User: What surface of FliS, the flagellar secretion chaperone from Desulfitibacter, does this 76-residue minibinder cover?

Target: MNAKLNAYKKNQVNTVSKEKLVLMLYDGAIKYLNKSLEVIDNNNPSEAHNHLISSQDIIIGLMSGINFEVGKLGEDLFNLYEYMHHRLVEANTTKDKDIVEEVLNMVKELREAWVQIIGTQKLQPKPYQDREAPATVAINQ

Starting binder: MSKKDKIKAVAVHIFNAIKAGEEEDVGNSPEELREFLERRGVDEYEDFDDDDIEKAKALAELMYLMYEAYLGPEEQ

The predicted pose of the binder on its target:
């Protein structure tokens, strides 16, 4: 349909690996959850609300990246994020720091697991070779 | 090496086995997991109680869940 749109999407994918993107989302969620904890007690519920909304949006982003073709594994991860999202909605409604800390700890656990996954990938040879070498199209245009 | 670092190291071994399709060799109980680790020459678990073994397995299963959901091999 639109060569400009396809080229733009391709450039976005090429600038950020999936591994890095997921890690950045976990780091962002941790940042906003910590910021919400800092301000819940400071008579600034609007700021706490904004940070909690930002963390909820990041959880939704993580859910949107799930490959459901893997079946139950994808469903299990989606359900974990859905629980976290639901807890953050409740935390924001009640301004309950214990719930924020619960979700913060869950995000830290996910981040730690993700760091371990990334570590297992760093020692593998990184083939850049085409599995099917196109006949003549190695031209950077 | 801390107990947490050892749990992570053991979890990586379990994760790699699951990823290779060897989950049946890993087993389900702490006893079976210890036998698996001994067969693979992993020694970071020597001071683990059953709770430590369960933590390493739970971390490996979470790693596999996330690996498949986000990075799964494109050669399927």
């Amino acid at each position: 349909m639109n060569a400009k749109l396809n080229a733009y999407k391709k450039n976005q994918v090429n600038t950020v690996s999936k591994e890095k993107l997921v890690l950045m989302l976990y780091d962002g969620a941790i940042k906003y959850l910590n910021k919400s904890l800092e301000v819940i007690d400071n008579n600034n519920p609007s700021e706490a609300h904004n940070h909690l909304i930002s963390s909820q949006d990041i959880i939704i982003g993580l859910m949107s990246g799930i490959n459901f073709e893997v079946g139950k594994l994808g469903e299990d991860l989606f359900n974990l994020y859905e629980y976290m999202h639901h807890r953050l909605v409740e935390a924001n409604t009640t301004k309950d720091k214990d719930i924020v800390e619960e979700v913060l700890n869950m995000v830290k656990e996910l981040r730690e697991a993700w760091v371990q996954i990334i570590g297992t990938q760093k020692l593998q040879p990184k083939p850049y070779q085409d599995r099917e070498a196109p006949a003549t199209v190695a031209i950077n245009q | 090496m801390s107990k947490k670092d050892k749990i992570k190291a053991v979890a990586v071994h379990i994760f790699n086995a699951i990823k290779a399709g060897e989950e049946e060799d890993v087993g389900n109980s702490p006893e079976e997991l210890r036998e698996f680790l001994e067969r693979r020459g992993v020694d970071e678990y020597e001071d683990f109680d059953d709770d430590d073994i369960e933590k390493a397995k739970a971390l490996a299963e979470l790693m596999y869940l996330m690996y498949e959901a986000y990075l799964g091999p494109e050669e399927q």

Reply: It covers a mostly helical surface, where target residues L73, L77, L110, A113, W114 and I117 form a nonpolar patch bordered by E112, Q116 and T120. Binder helix 4 lies across the patch, and helix 1 meets the polar border. All structures and binding outcomes here are predictions from modeled interfaces, not measurements.

Each step mutates the template, meaning the best binder so far, and is compared with it. Mutations are always in the binder, and the residues they contact are the target's.

User: K8 forms a salt bridge with target E112, M66 touches Y26, L110 and W114, and L71 touches K18, E19 and W114. What does K8Y+M66V+L71Y do?

Reply: It is predicted to bind far more weakly. No reliable pose emerges, so the new contacts are unknown. Losing the charge, shortening the methionine or enlarging the leucine could each contribute.

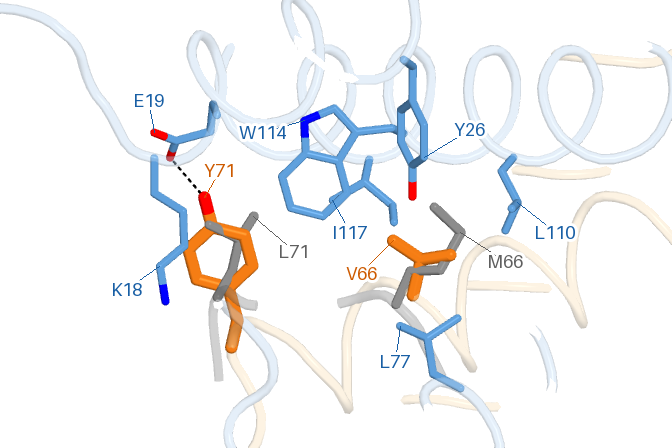
M66V+L71Y near target K18, Y26, L110 and W114, with old side chains gray, new ones orange and target residues blue. Throughout, dashed lines are the polar contacts of just the one model drawn; only those that persist from model to model count as bonds in the text.

User: K19 grazes target Q121. How does K19R fare?

Reply: Predicted binding is about the same. Arginine hydrogen-bonds to Q121, but competition from water may leave that bond worth little.

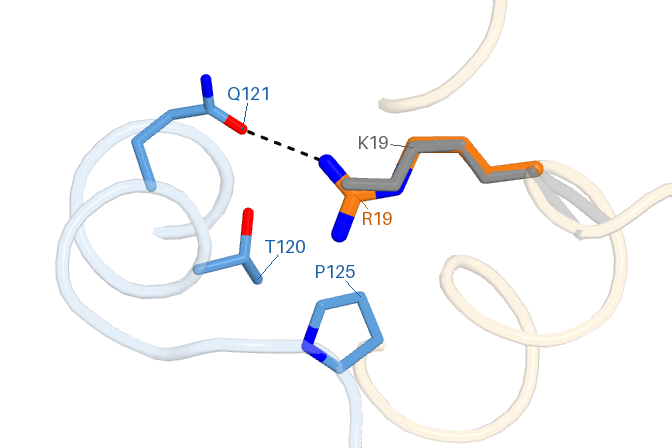
K19R near target T120, Q121 and P125, with the old binder overlaid on the new pose.

User: And N16L, where the asparagine only brushes target T120?

Reply: It is predicted to bind about as well as the template. Leucine meets target L123, Q124 and P125, and contacts with K126 and Q129 appear elsewhere. That stretch may be too flexible to reward them.

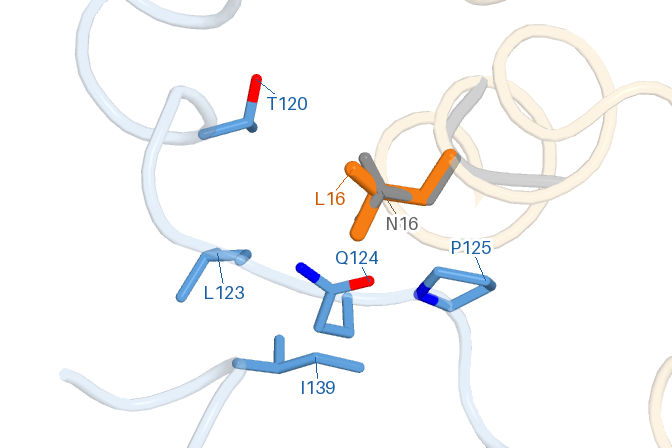
N16L near target L123, Q124 and P125, with the old binder overlaid on the new pose.

User: M63 rests on target A113, Q116 and I117, E68 touches L73, and E38 has no steady partner. What about E38R+M63L+E68F?

Reply: This is a much poorer predicted binder. F68 adds target V70, but L63 loses Q116, and binder L59 leaves A113. The branched leucine may fit badly, though no mutation is isolated.

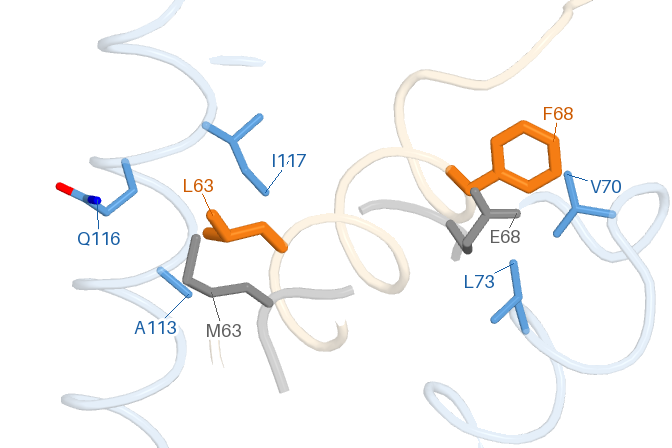
M63L+E68F with target V70, L73, A113, Q116 and I117.

User: Y67 lies against target I117, N16 skims T120, and E75 makes no lasting contact. What comes of N16M+Y67W+E75D?

Reply: The design is predicted to bind worse. M16 settles on T120, W67 keeps I117 and D75 stays free, while binder Y70 loses target K18. The bulkier tryptophan possibly disturbs its neighbor.

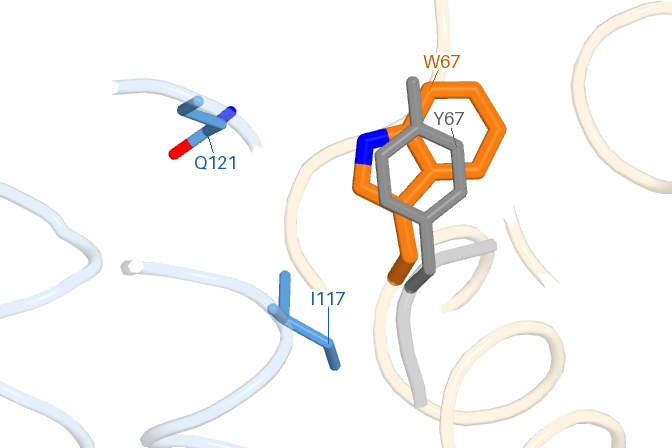
Y67W beside target I117 and Q121.

User: L59 touches only target A113. What happens with L59F?

Reply: It is predicted to bind more tightly and becomes the template. The ring spans target E109, E112, A113 and Q116, and the pose shifts, bringing binder V12 against Q116. Alanine's small side chain probably leaves room on the helix that a flat ring covers better than leucine.

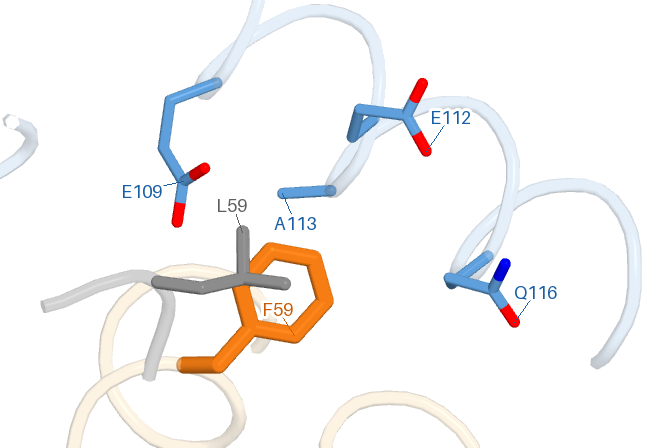
L59F with target E109, E112, A113 and Q116.

User: F15R+F59W+L65F changes that ring, along with F15 on target T120 and L65 on L73, D76 and L77. How does it compare?

Reply: It is predicted to bind far worse. In a shifted pose, R15 hydrogen-bonds to T120 and W59 to Q116, while F65 keeps only L73. The new bonds apparently cannot make up for disrupted nonpolar packing.

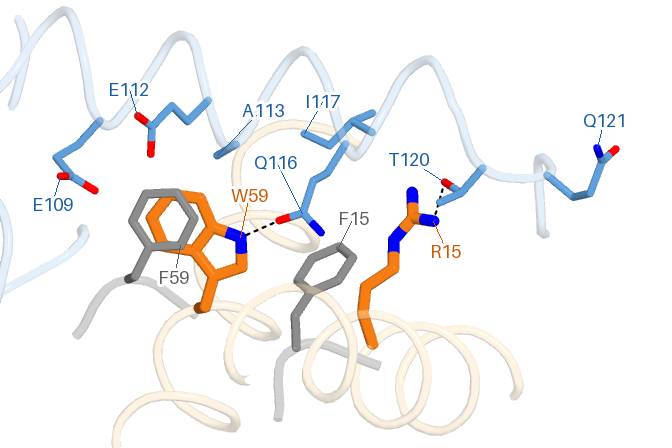
F15R+F59W near target E112, A113, Q116 and T120.

User: V12 now touches target Q116. What does V12Y give?

Reply: A poorer predicted binder. Tyrosine reaches T120 instead, the pose moves, and binder F59 loses Q116, although K4 gains a salt bridge to target E112. The larger side chain may push the helices out of position.

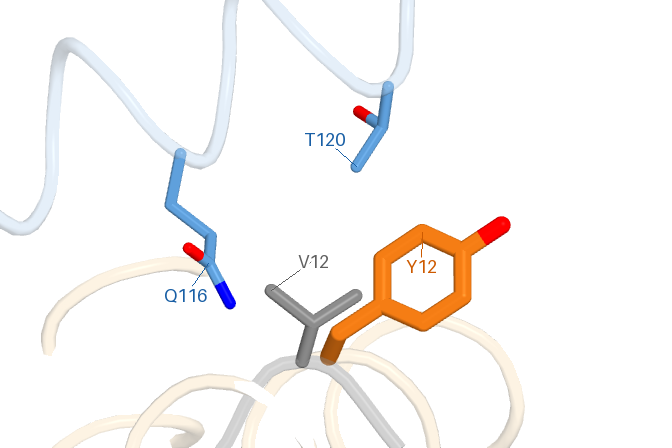
V12Y beside target Q116 and T120.

User: I18 hardly reaches target Q129. Does I18V matter?

Reply: Predicted binding is essentially unchanged. The pose shifts and valine has no steady contact, but there was probably little to lose.

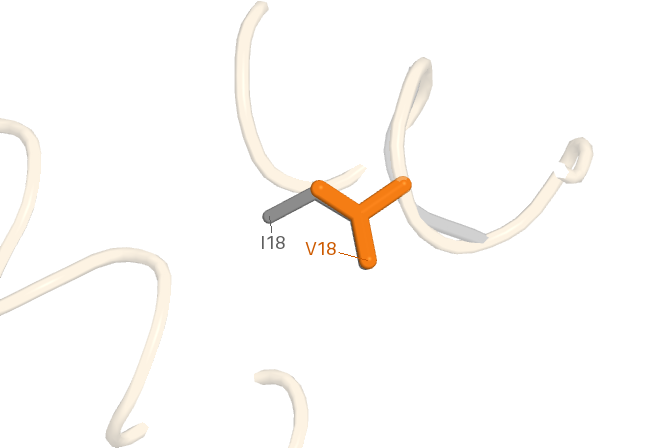
I18V with the old binder overlaid on the new pose and no target residue close enough to draw.

User: E61 leans on target P134. What about E61F?

Reply: That variant is predicted to bind more weakly. The pose shifts and phenylalanine finds no stable partner, perhaps leaving a nonpolar ring exposed. A new backbone hydrogen bond between binder Y70 and target K18 does not appear to compensate.

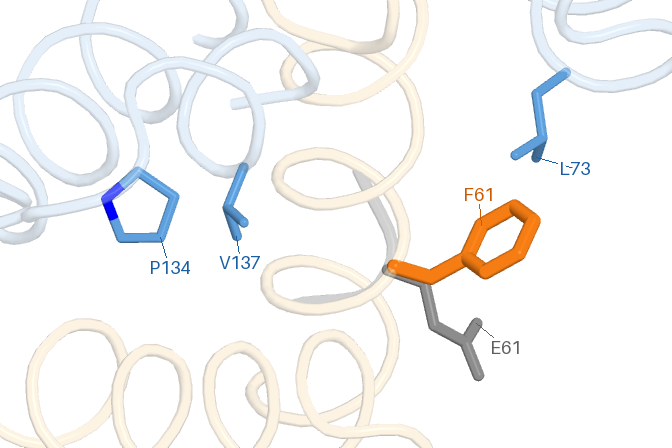
E61F with target L73, P134 and V137.

User: How does M63I do, given the methionine's contacts with target A113, Q116 and I117?

Reply: It is a far poorer predicted binder. Isoleucine touches the same residues, so its partners alone do not explain this. However, the pose shifts and binder F15 loses target T120. Branching next to the backbone may prevent the close fit that flexible methionine allows.

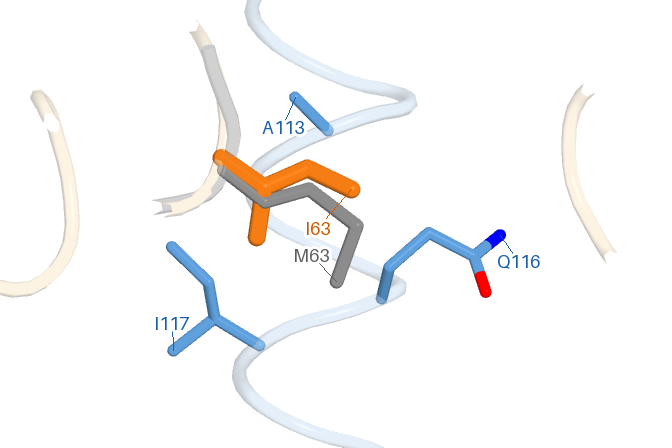
M63I with target A113, Q116 and I117.

User: L65 sits against target L73, D76 and L77. What follows from L65E?

Reply: Predicted binding stays roughly level, so the template stands. Glutamate keeps L73 but lies near the like-charged D76. The shifted pose may offset that cost, as binder K19, M66 and E68 engage target Q121, L77 and V70, respectively.

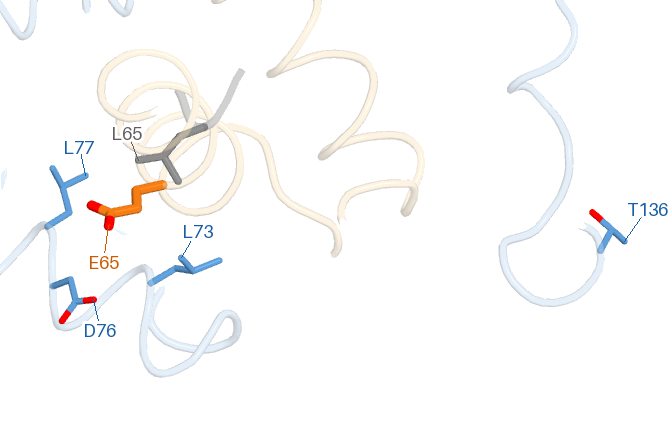
L65E near target L73, D76 and L77.

User: K19 brushes target T120, Q121 and P125, A58 has no steady contact, and M66 meets Y26, L110 and W114. What about K19R+A58S+M66L?

Reply: This is a better predicted binder, and all three mutations enter the template. L66 trades Y26 for L77, R19 hydrogen-bonds to Q121, and S58 stays free. The pose shifts, and binder K4 pairs with target E112. Since K19R alone makes little difference on the earlier template, leucine's fit in the nonpolar patch is a plausible cause, but it is not isolated.

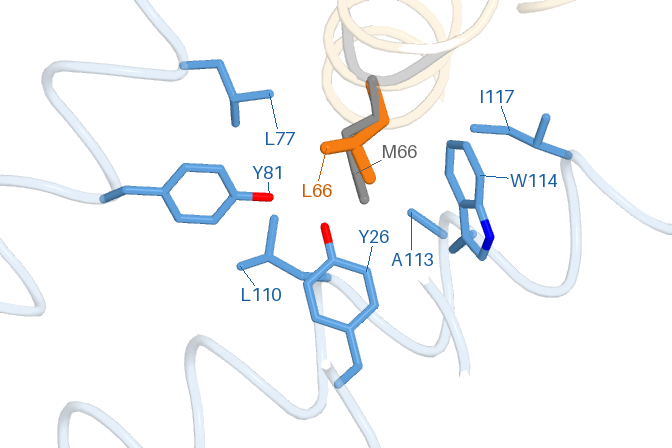
M66L among target Y26, L77, L110 and W114.

User: E68 touches target L73. How does E68M fare?

Reply: It is predicted to bind about equally well and is not kept. Methionine adds target V70 while binder K4 loses its salt bridge, and the two effects may cancel.

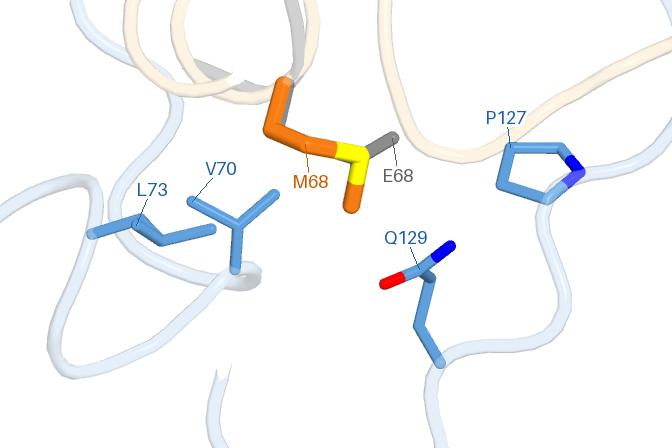
E68M near target V70 and L73, with the old binder overlaid on the new pose.

User: Binder L62 contacts target E109, L110 and A113, with Y67 on I117 and E68 on L73. What does L62A+Y67L+E68Q do?

Reply: The combination is predicted to bind worse. L67 and Q68 keep their partners, but A62 only grazes A113, and binder K8 loses target Q116. A gap left by the small alanine is a likely contributor.

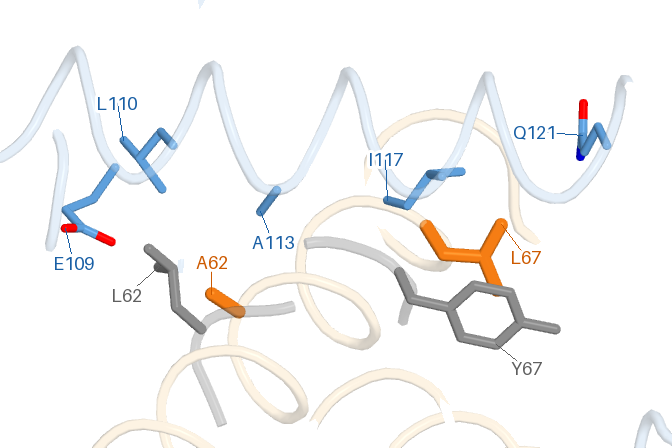
L62A+Y67L with target E109, L110, A113 and I117.

User: Y70 nestles among target K18, V22, G65, I66, L77, Y81 and W114, hydrogen-bonding to Y81 and the backbone of target L62. F59 covers E112, A113 and Q116, and L71 meets K18, E19 and W114. What about F59I+Y70F+L71I?

Reply: It is predicted to bind much more weakly. F70 keeps the ring's packing but lacks the hydroxyl for those hydrogen bonds. I59 loses steady contact, and I71 retains only W114. Any of these losses could matter.

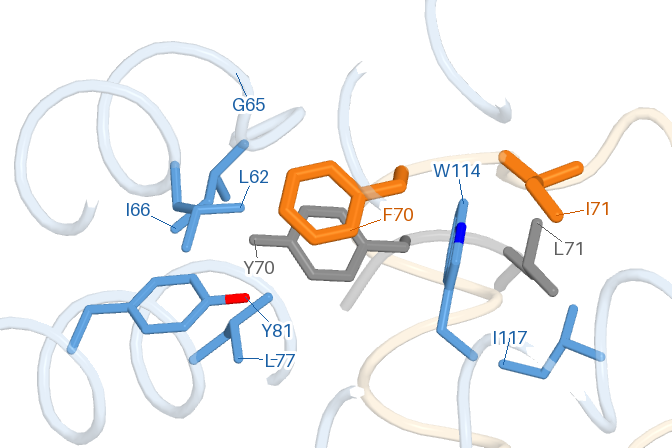
Y70F+L71I near target L62, I66, Y81 and W114.

User: F15 rests on target T120, R19 bonds to Q121, and Y64 touches L73. How does F15W+R19L+Y64L compare?

Reply: The result is a poorer predicted binder. W15 adds I117 and L64 keeps L73, but L19 has no steady partner. The lost hydrogen bond or the smaller side chain at 64 may outweigh the added packing, though the contacts do not settle it.

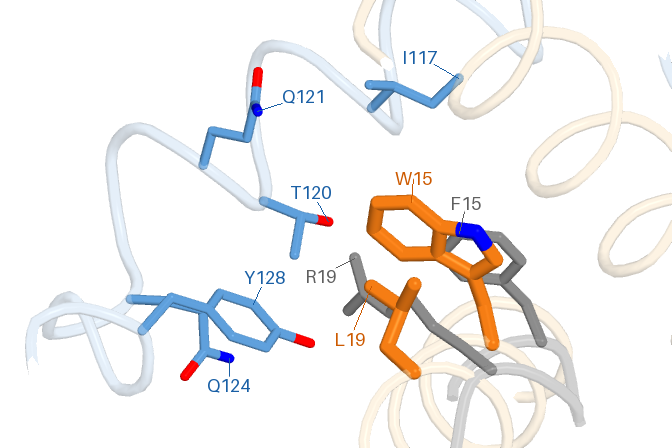
F15W+R19L near target I117, T120 and Q121.

User: With F15 on target T120, R19 on Q121 and E75 near the like-charged E69, what does F15E+R19Y+E75K give?

Reply: It is predicted to bind worse. K75 makes a backbone hydrogen bond with E69, but E15 loses T120 and Y19 merely skims L123. Weakening helix 1's hold probably costs more than relieving the repulsion gains.

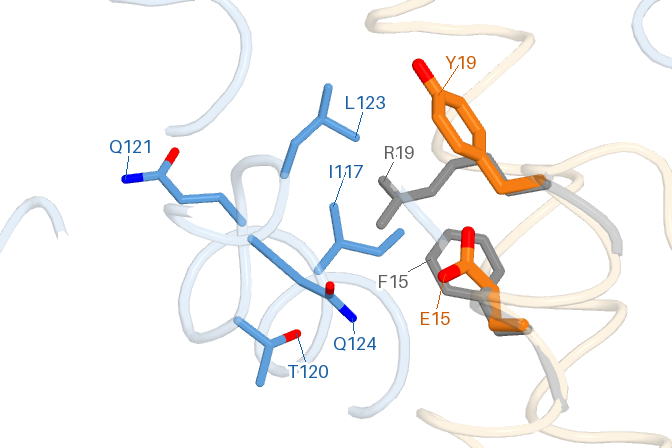
F15E+R19Y near target T120, Q121 and L123.

User: M63 lies on target A113, Q116 and I117, E68 on L73, and E75 near E69. What happens with M63D+E68D+E75I?

Reply: This design is predicted to bind far more weakly. D63 keeps the same neighbors, D68 hydrogen-bonds to the backbone of target K72 and L73, and I75 brushes Q121. Binder K8 and F59 both lose packing against target E112. Burying a charge beside A113 and I117 is a likely penalty, though the other mutations may share the blame.

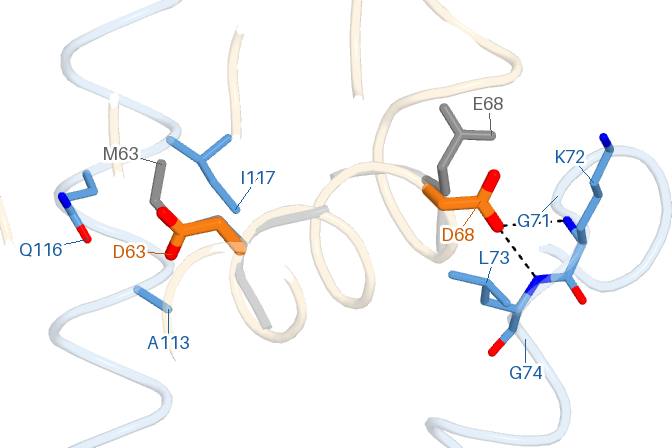
M63D+E68D with target K72, L73, A113, Q116 and I117.

User: Which design is best overall?

Reply: The template carrying K19R+A58S+L59F+M66L. It is predicted to bind better than the start, and its interface is modeled with confidence.

Final binder: MSKKDKIKAVAVHIFNAIRAGEEEDVGNSPEELREFLERRGVDEYEDFDDDDIEKAKSFAELMYLLYEAYLGPEEQ

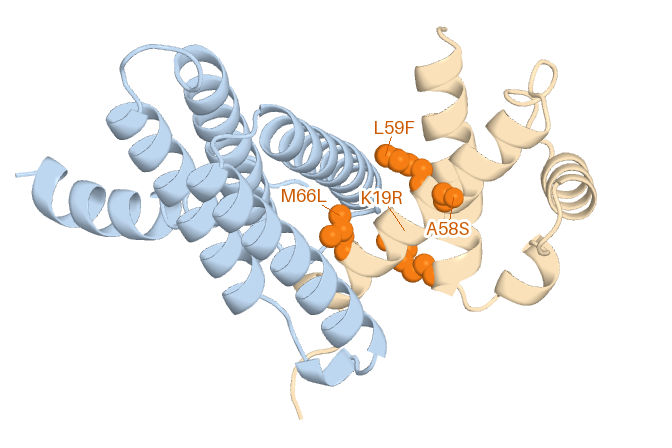
The whole final complex, with the target pale blue, the binder pale orange and side chains that differ from the start as orange spheres.

User: What does this target want from a binder?

Reply: The predictions favor a closely fitted nonpolar face on binder helix 4. The clearest evidence supports phenylalanine at 59 and methionine at 63, both over target A113. Combined mutations suggest, less directly, leucines at binder positions 62, 66 and 71, and a tyrosine at 70 that both packs and hydrogen-bonds. On helix 1, the favored design keeps position 12 small, F15 on target T120, R19 on Q121, and K4 and K8 paired with E112.

Binder positions 16, 18, 65 and 68 tolerate the single mutations tried, without predicted gain. The predictions disfavor branching at 63, probably charge there too, and aromatic bulk such as tyrosine at 12 or phenylalanine at 61. They favor preserving the central fit over collecting extra contacts at the edges.